# Variants of a minibinder against a Sulfolobaceae TrmB domain protein

The target was the transcription regulator TrmB N-terminal domain-containing protein from Sulfolobaceae.

Target sequence: MQSQTENQITLPDGRVVNILDVVGFLYGLTGRDIEVLKLLIKSAQPLTMEDISKKLGITKSVVNKSILNLEKKGIIIKEKIETSKKGRRAYAYKADFQALSKKVVNDLDQFMKNIKSKIVIVTGMKIEKSNKS

Starting binder sequence: NNFDFPLDTSGLSPAQKEAWRRVQRAKDDYANASDELEVKGRALINYLNRLSELLRQIREEGSYNPKAATVVALIAIRAREAFFELARAKAARQ

The predicted pose of the binder on its target:
């Protein structure tokens, strides 16, 4: 039952945050997207959109919107599953906390590079001539 | 200050501890930097450079620390807000 509690940081204003809270800011996720993501991380098994819909009490249409956004951003994994219905393909979705943490670390470098580039533009600073040092 | 994100360093490797000390120094340099746009911007870039160095140390196998990764992310997000503050300051000069 190990959760994200051991990875929590208390901010100076008393709020408690973890890596999932910062994921929303980094990748532009909605609160609904975060709810879906948290459910998938807690689940021992991949969940179908119907499973997610039932567990969260929302329509499959709403679930699909979040799933598409999360999948597009590489945060969750789509998995083909067997179904008894002839000719039908069914999918389940999963997320892994460790994989997400590693992805965040890898993506943070690019996030910071983007900020640095924008600072150069806004300030009008001149980049020093290169001496390779 | 706006960049006060505490980190318990007891679980960090020596290289990670040193990289964190450099981040803390760059934070202080940014806080003390002149409000002139280029000067403040250079201090913020230097801060982000030290943060990128810490991030590299965190990524190394066997030295991954989820709390440190979270703190790096929080500082980076706050730095984006600091960038927006610089952008607003420039626009106000119109």
């Amino acid at each position: 039952m190990q959760s994200q509690t051991e990875n929590q940081i208390t901010l100076p204003d008393g709020r408690v945050v973890n890596i999932l809270d910062v994921v929303g800011f980094l990748y532009g996720l909605t609160g609904r997207d975060i709810e879906v993501l948290k459910l998938l991380i807690k689940s021992a098994q991949p969940l179908t959109m119907e499973d997610i819909s039932k567990k969260l009490g929302i329509t499959k249409s709403v679930v699909n919107k979040s799933i598409l956004n999360l999948e597009k951003k590489g945060i969750i994994i789509k998995e083909k599953i067997e179904t008894s219905k002839k000719g039908r393909r069914a999918y389940a979705y999963k997320a892994d906390f460790q994989a997400l943490s590693k992805k965040v670390v890898n993506d943070l470098d690019q996030f910071m590079k983007n900020i640095k580039s924008k600072i150069v533009i806004v300030t009008g600073m001149k980049i020093e001539k290169s001496n390779k040092s | 200050n706006n960049f006060d994100f505490p980190l318990d360093t007891s679980g960090l490797s020596p290289a990670q501890k040193e990289a964190w000390r450099r981040v803390q120094r760059a934070k202080d340099d940014y806080a003390n930097a002149s409000d002139e746009l280029e000067v403040k911007g250079r201090a913020l870039i230097n801060y982000l450079n030290r943060l990128s160095e810490l991030l590299r140390q965190i990524r190394e196998e066997g030295s991954y620390n989820p709390k440190a990764a979270t703190v790096v992310a929080l500082i980076a997000i706050r730095a984006r807000e600091a960038f927006f503050e610089l952008a607003r300051a420039k626009a106000a000069r119109q």

Nothing reported here was measured; all structures and effects on binding were predicted.

1. The edit L55F, in helix 2 of the starting binder, reduced predicted binding. Leucine had lain against target V105, L108, D109 and M112, whereas phenylalanine kept only the first two. The rigid aromatic ring probably fitted this stretch of target helix less well than an aliphatic side chain. The starting design remained the current lead.

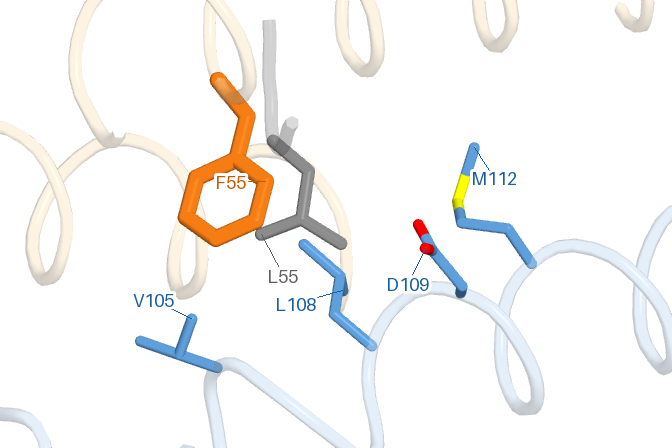
Binder edit L55F, with the old side chain in gray, the new one in orange and target V105, L108, D109 and M112 in blue. Each close-up shows one of several predicted models, with close polar atoms joined by dashes; the description keeps to bonds found in a majority of the models.

2. With L74M, in helix 3, predicted binding was unchanged. Methionine preserved the leucine's contact with target V22 and also reached V17. Either hydrophobic side chain appeared to suit these valines, and the edit was not kept.

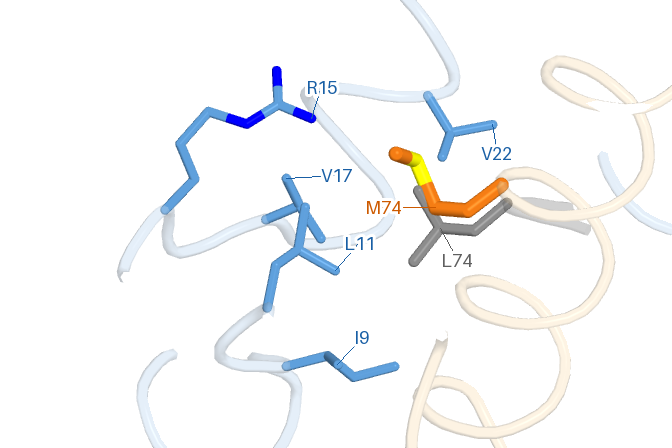
Binder edit L74M with target I9, L11, R15, V17 and V22.

3. The paired edits D4W and F5W, in the binder's N-terminal loop, left predicted binding unchanged. Position 4 only grazed target P12 as either residue, and W5 rested on target L11 as F5 had. The larger rings found no new partners and were not carried forward.

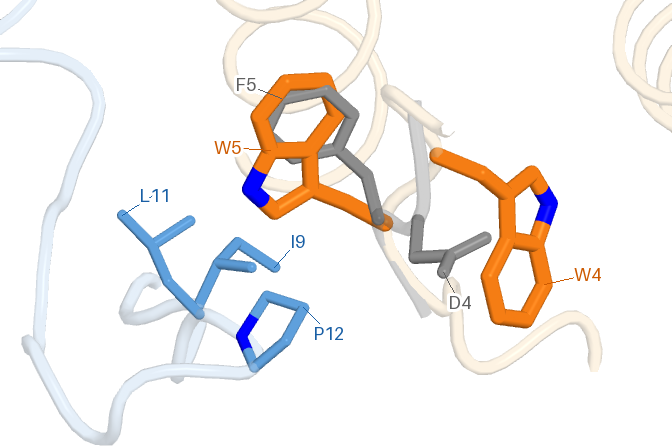
Binder edits D4W and F5W with target I9, L11 and P12.

4. A variant combining D4A in the loop with S52P in helix 2 was expected to be a weaker binder. Position 4 remained marginal to the interface. S52 had lightly touched target D109, M112 and K116; proline settled against M112, while binder L55 lost its contact with D109. Proline lacks a backbone amide hydrogen and may have distorted the helix, although the edits were not tested separately. Both were dropped.

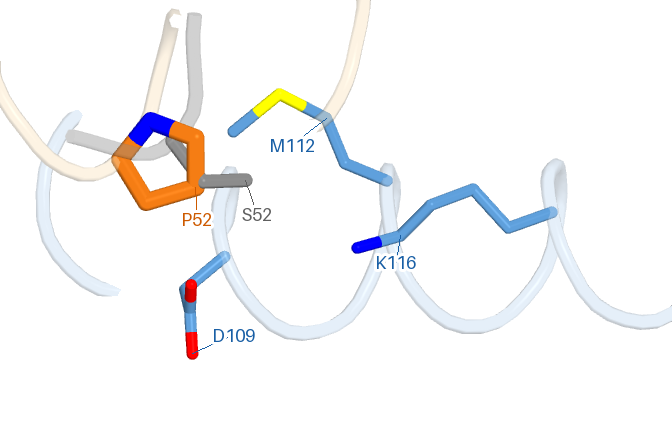
Binder edit S52P with target D109, M112 and K116.

5. Predicted binding was reduced by L51K, in helix 2. Lysine still met target M112, as leucine had, and contacts elsewhere were both gained and lost. A plausible cost was the placement of a charged group beside a nonpolar methionine, where it would be poorly solvated. Leucine was retained.

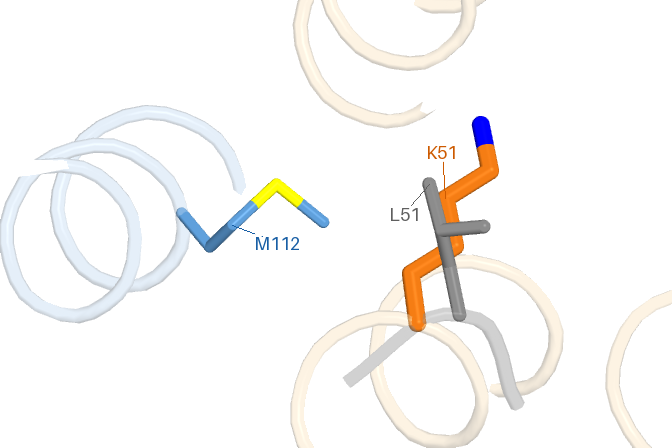
Binder edit L51K with target M112.

6. The helix 2 edit I45V left predicted binding unchanged. Although one carbon smaller, valine reached the same target residues as isoleucine: K116, I119 and M125. This patch seemed to accept either branched hydrophobic residue, and the current lead kept I45.

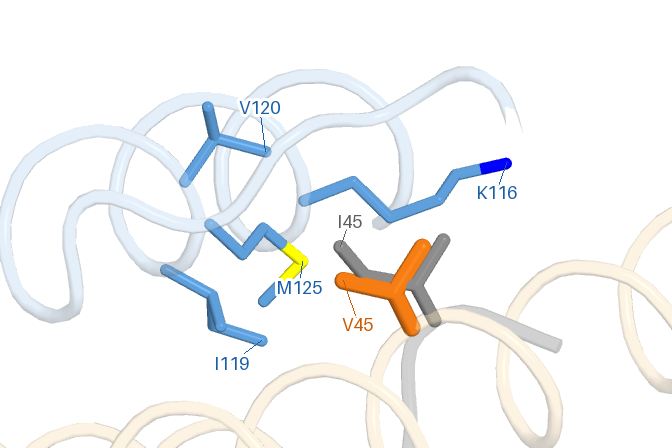
Binder edit I45V with target K116, I119, V120 and M125.

7. Predicted binding was unchanged after L37S, also in helix 2. Leucine and serine each made only glancing contact with target T123, which suggested that size and polarity mattered little at this edge of the interface. The edit was not adopted.

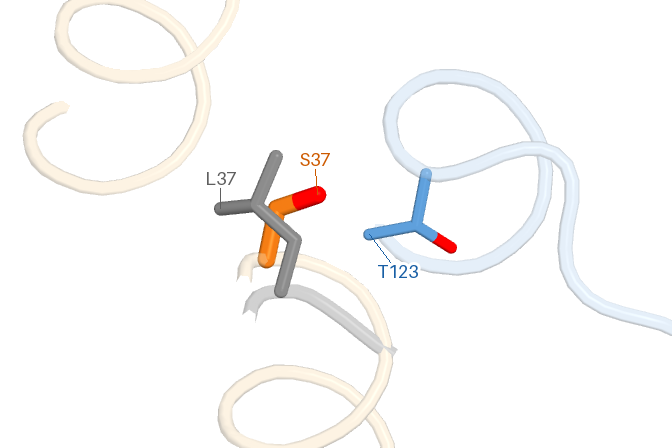
Binder edit L37S with target T123.

8. The L86I variant, altered in helix 3, was expected to bind about as well as the current lead. Leucine had brushed target I119, V122 and T123, and isoleucine brushed the last two. Exchanging isomers at so loose a contact apparently made little difference, and L86 stayed.

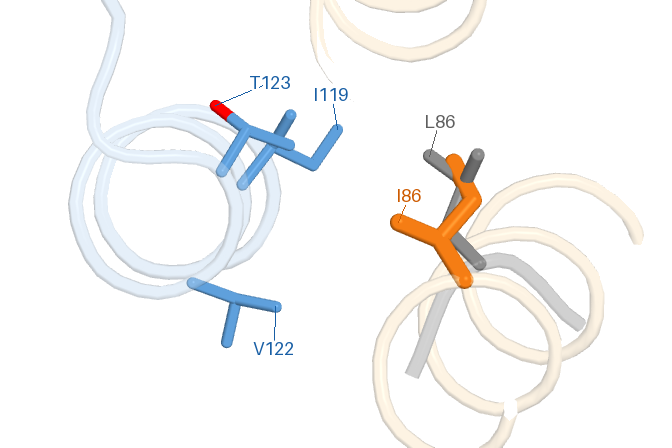
Binder edit L86I with target I119, V122 and T123.

9. Reversing a charge in helix 3 with R80D left predicted binding unchanged. Aspartate kept the arginine's contacts with target F111 and I115 and added a salt bridge to K118, while binder L55 lost touch with target D109. The ion pair may only have repaid the cost of holding a carboxylate near hydrophobic residues. The edit was set aside.

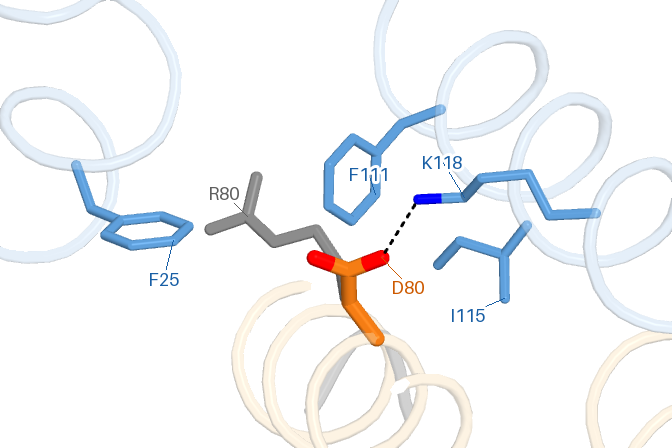
Binder edit R80D with target F25, F111, I115 and K118.

10. Together, L37P in helix 2 and F83L in helix 3 improved predicted binding. Position 37 still only skimmed target T123. L83 kept the phenylalanine's contacts with target K118, I119 and V122 and added I115. Among other shifts, binder R59 formed a salt bridge with target D109, and binder K90 lost its hold on target V122. Leucine may have nested against the target helix better than the flat ring, but neither edit was tested alone. This variant became the current lead.

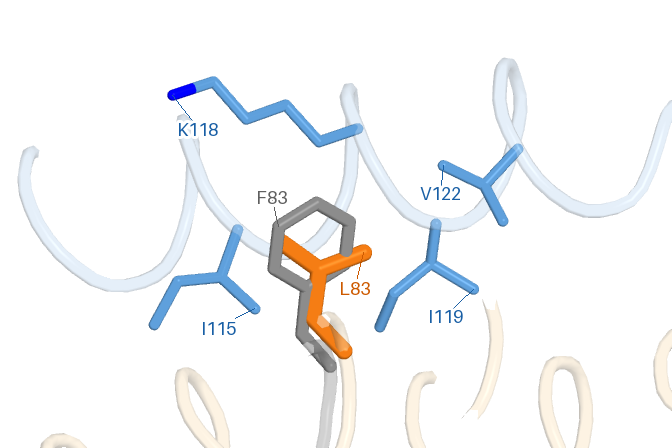
Binder edit F83L with target I115, K118, I119 and V122.

11. Adding E53R in helix 2 and V71A in helix 3 reduced predicted binding. Position 53 had no persistent contact with the target as either residue. V71 had rested on I9, in a target strand, which alanine scarcely reached. Lost hydrophobic contact was a likely cause, though an indirect effect of the charge reversal could not be excluded. Neither edit was kept.

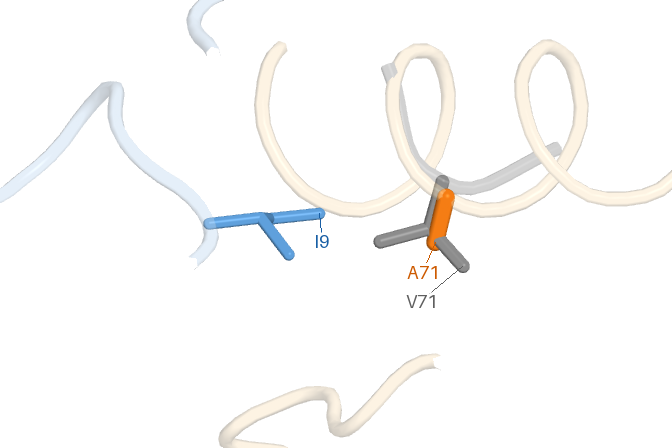
Binder edit V71A with target I9.

12. With P6E in the N-terminal loop and S52N in helix 2, predicted binding was unchanged. Glutamate gave up the proline's contact with target P12 and only grazed I9. Asparagine kept the hydrogen bond that S52 made to target K116 in the current lead and added one to D109. The effects may have cancelled, or both may have been small. The current lead was retained.

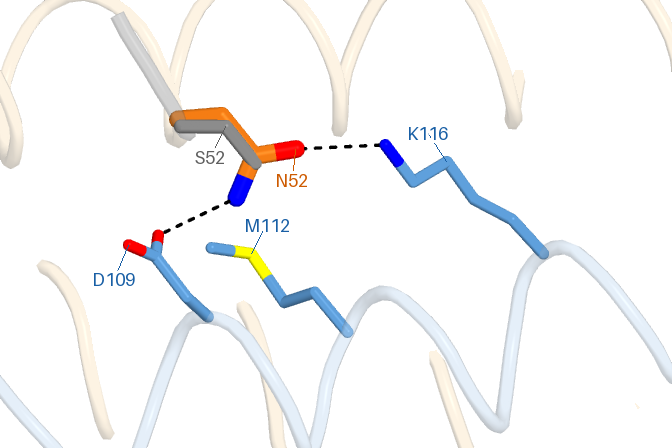
Binder edit S52N with target D109, M112 and K116.

13. The I77T variant, in helix 3, was expected to be a weaker binder. Isoleucine had sat against target V22, F25 and L26, whereas threonine made only faint contact with L26 and F111. Binder R80 and L83 also lost target I115. A smaller side chain bearing a hydroxyl was presumably a poor match for this hydrophobic cluster, and I77 stayed.

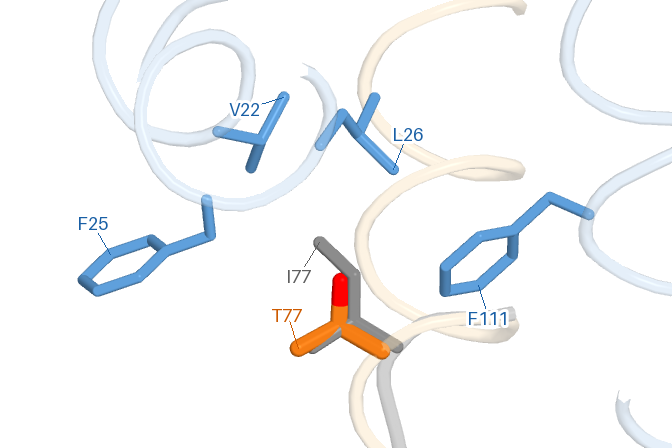
Binder edit I77T with target V22, F25, L26 and F111.

14. The combination of N49W in helix 2 and T70W in helix 3 greatly reduced predicted binding. N49 had hydrogen-bonded to target K116, and T70 had fitted against target I9, N18 and I19 while hydrogen-bonding to the I19 backbone. The variant could not be placed reliably on the target, so its contacts were unknown. Crowding by the indole rings and loss of the polar bonds were both plausible, with neither edit singled out. Both were discarded.

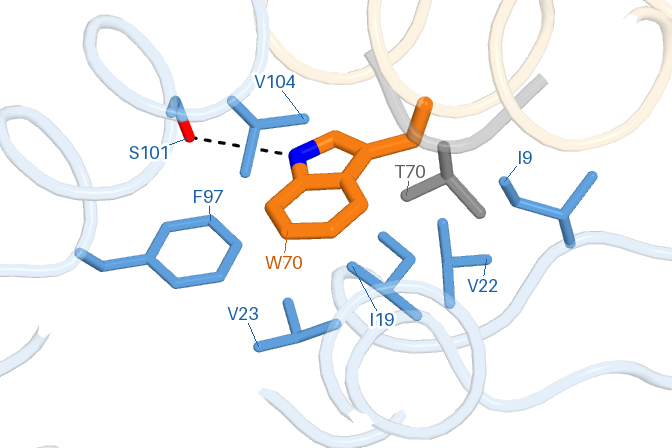
Binder edit T70W with target I9, I19, V22, V23, F97, S101 and V104.

15. Pairing E53H in helix 2 with I77V in helix 3 reduced predicted binding. Position 53 again made no lasting contact. Of the isoleucine's target partners V22, F25 and L26, valine kept only F25, and the salt bridge from binder R59 to target D109 disappeared. This suggested that size mattered at position 77 as well as hydrophobicity, although E53H may have contributed. The pair was not carried forward.

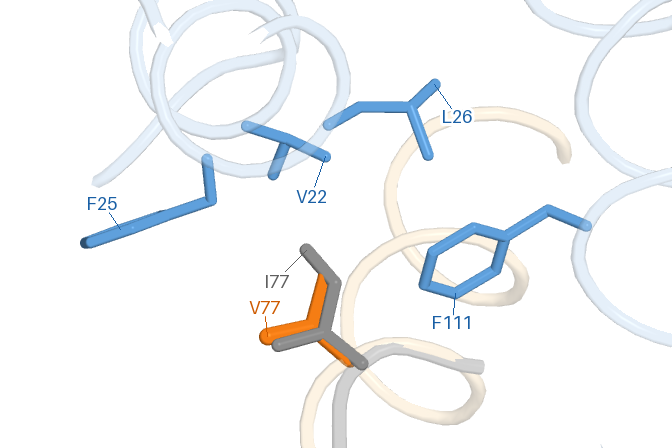
Binder edit I77V with target V22, F25, L26 and F111.

16. A variant carrying Y64E, in the loop between helices 2 and 3, and L83K, in helix 3, was expected to be a much weaker binder. Y64 had lain along target S101, K102 and V105, with a backbone hydrogen bond to Q98, and L83 had covered target I115, K118, I119 and V122. Neither new residue held a stable contact, and the binder shifted on the target. Charges at two widely separated packing sites probably unseated it, though their shares were not resolved. The variant was dropped.

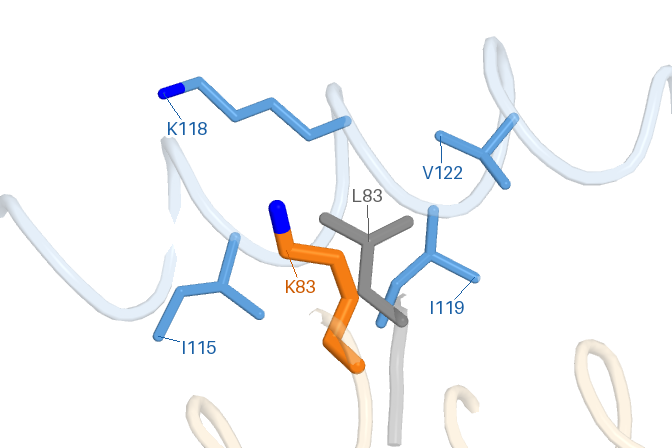
Binder edit L83K with target I115, K118, I119 and V122.

17. Predicted binding was improved by A69I, in helix 3. Alanine had contacted only target S101, whereas isoleucine reached I19, V104 and V105. The larger side chain appeared to fill a hydrophobic space between two helical segments of the target. Elsewhere, binder S52 and R59 gained hydrogen bonds to target D109 and N106, respectively, and a few packing contacts were lost. This variant became the current lead.

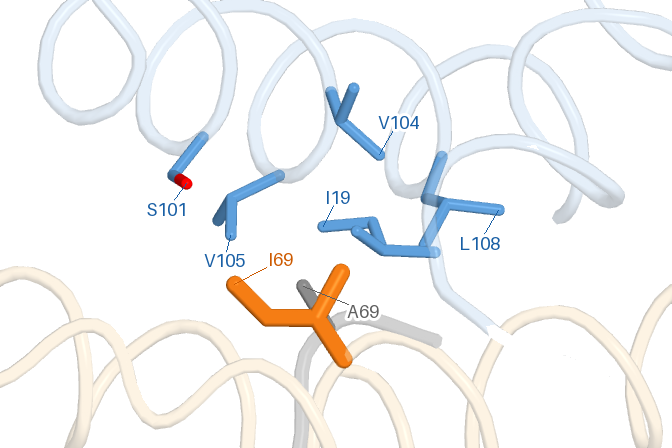
Binder edit A69I with target I19, S101, V104, V105 and L108.

18. The edits L55A in helix 2 and I77V in helix 3 together reduced predicted binding. L55 had spanned target V105, L108, D109 and M112, a surface that alanine hardly reached. I77 lay against target F25 in the current lead, while valine merely grazed F111. Shortening both side chains probably left the interface underfilled, but the loss could not be assigned to either alone. Neither edit was adopted.

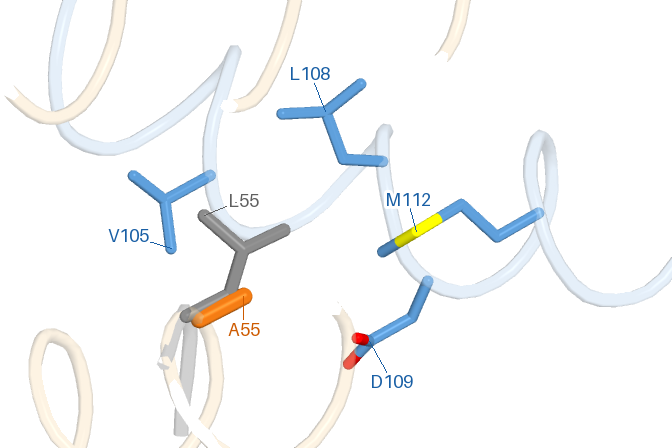
Binder edit L55A with target V105, L108, D109 and M112.

19. With L55I, in helix 2, predicted binding was unchanged. Isoleucine retained target V105 but lost L108, D109 and M112, so the contacts did not explain the tolerance. Since phenylalanine had kept more of these partners and fared worse, aliphatic character and size may have mattered more than any one contact. L55 was retained.

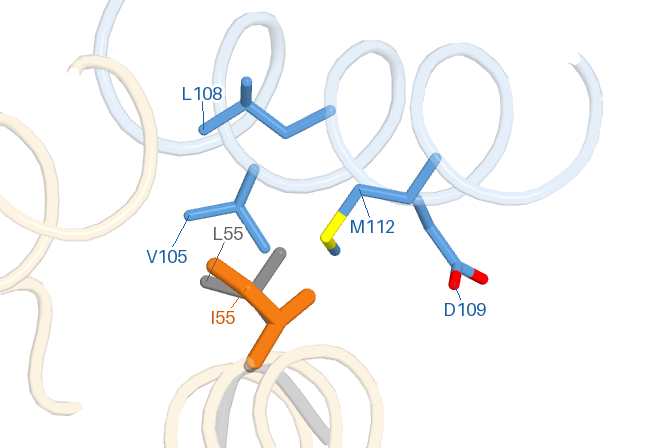
Binder edit L55I with target V105, L108, D109 and M112.

The best design overall was variant 17, which carried L37P, F83L and A69I. It was expected to be a much stronger binder than the starting design, and its interface was modelled with confidence.

Final binder sequence: NNFDFPLDTSGLSPAQKEAWRRVQRAKDDYANASDEPEVKGRALINYLNRLSELLRQIREEGSYNPKAITVVALIAIRAREALFELARAKAARQ

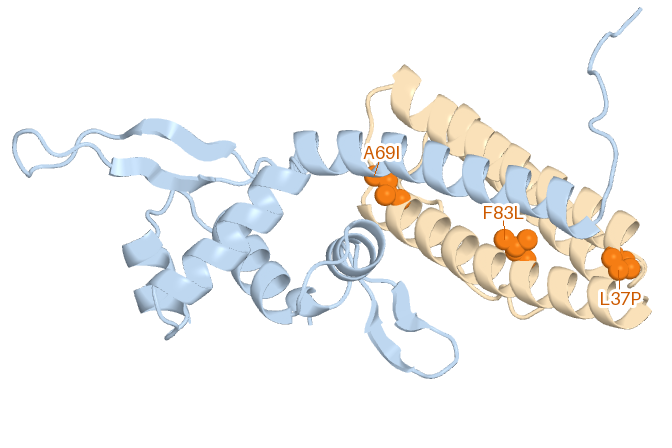
The final complex, with the target in pale blue, the binder in pale orange and the side chains from L37P, F83L and A69I as orange spheres.

Overall, the predictions favored a binder whose helices 2 and 3 covered the target's hydrophobic surface with medium-sized aliphatic side chains. The clearest gain came from isoleucine at binder position 69, against target I19, V104 and V105. Leucine at 83, against target I115, I119 and V122, was favored in combination with P37. The predictions also preferred leucine at 51 beside target M112, leucine or isoleucine at 55 beside target V105, and isoleucine at 77 beside target F25. Valine was tolerated at binder position 45, and methionine at 74. Paired edits gave less direct support for keeping binder Y64 and V71 for packing, and N49 and T70 as compact hydrogen-bonding partners for target K116 and the I19 backbone.

The predictions disfavored lysine at binder position 51, phenylalanine at 55 and threonine at 77. They also disfavored variants that included proline at 52, shortened side chains at 55, 71 or 77, tryptophans at both 49 and 70, or charges at both 64 and 83. Variants with larger rings in the N-terminal loop, a salt bridge from position 80 or an extra hydrogen bond from N52 offered no predicted advantage.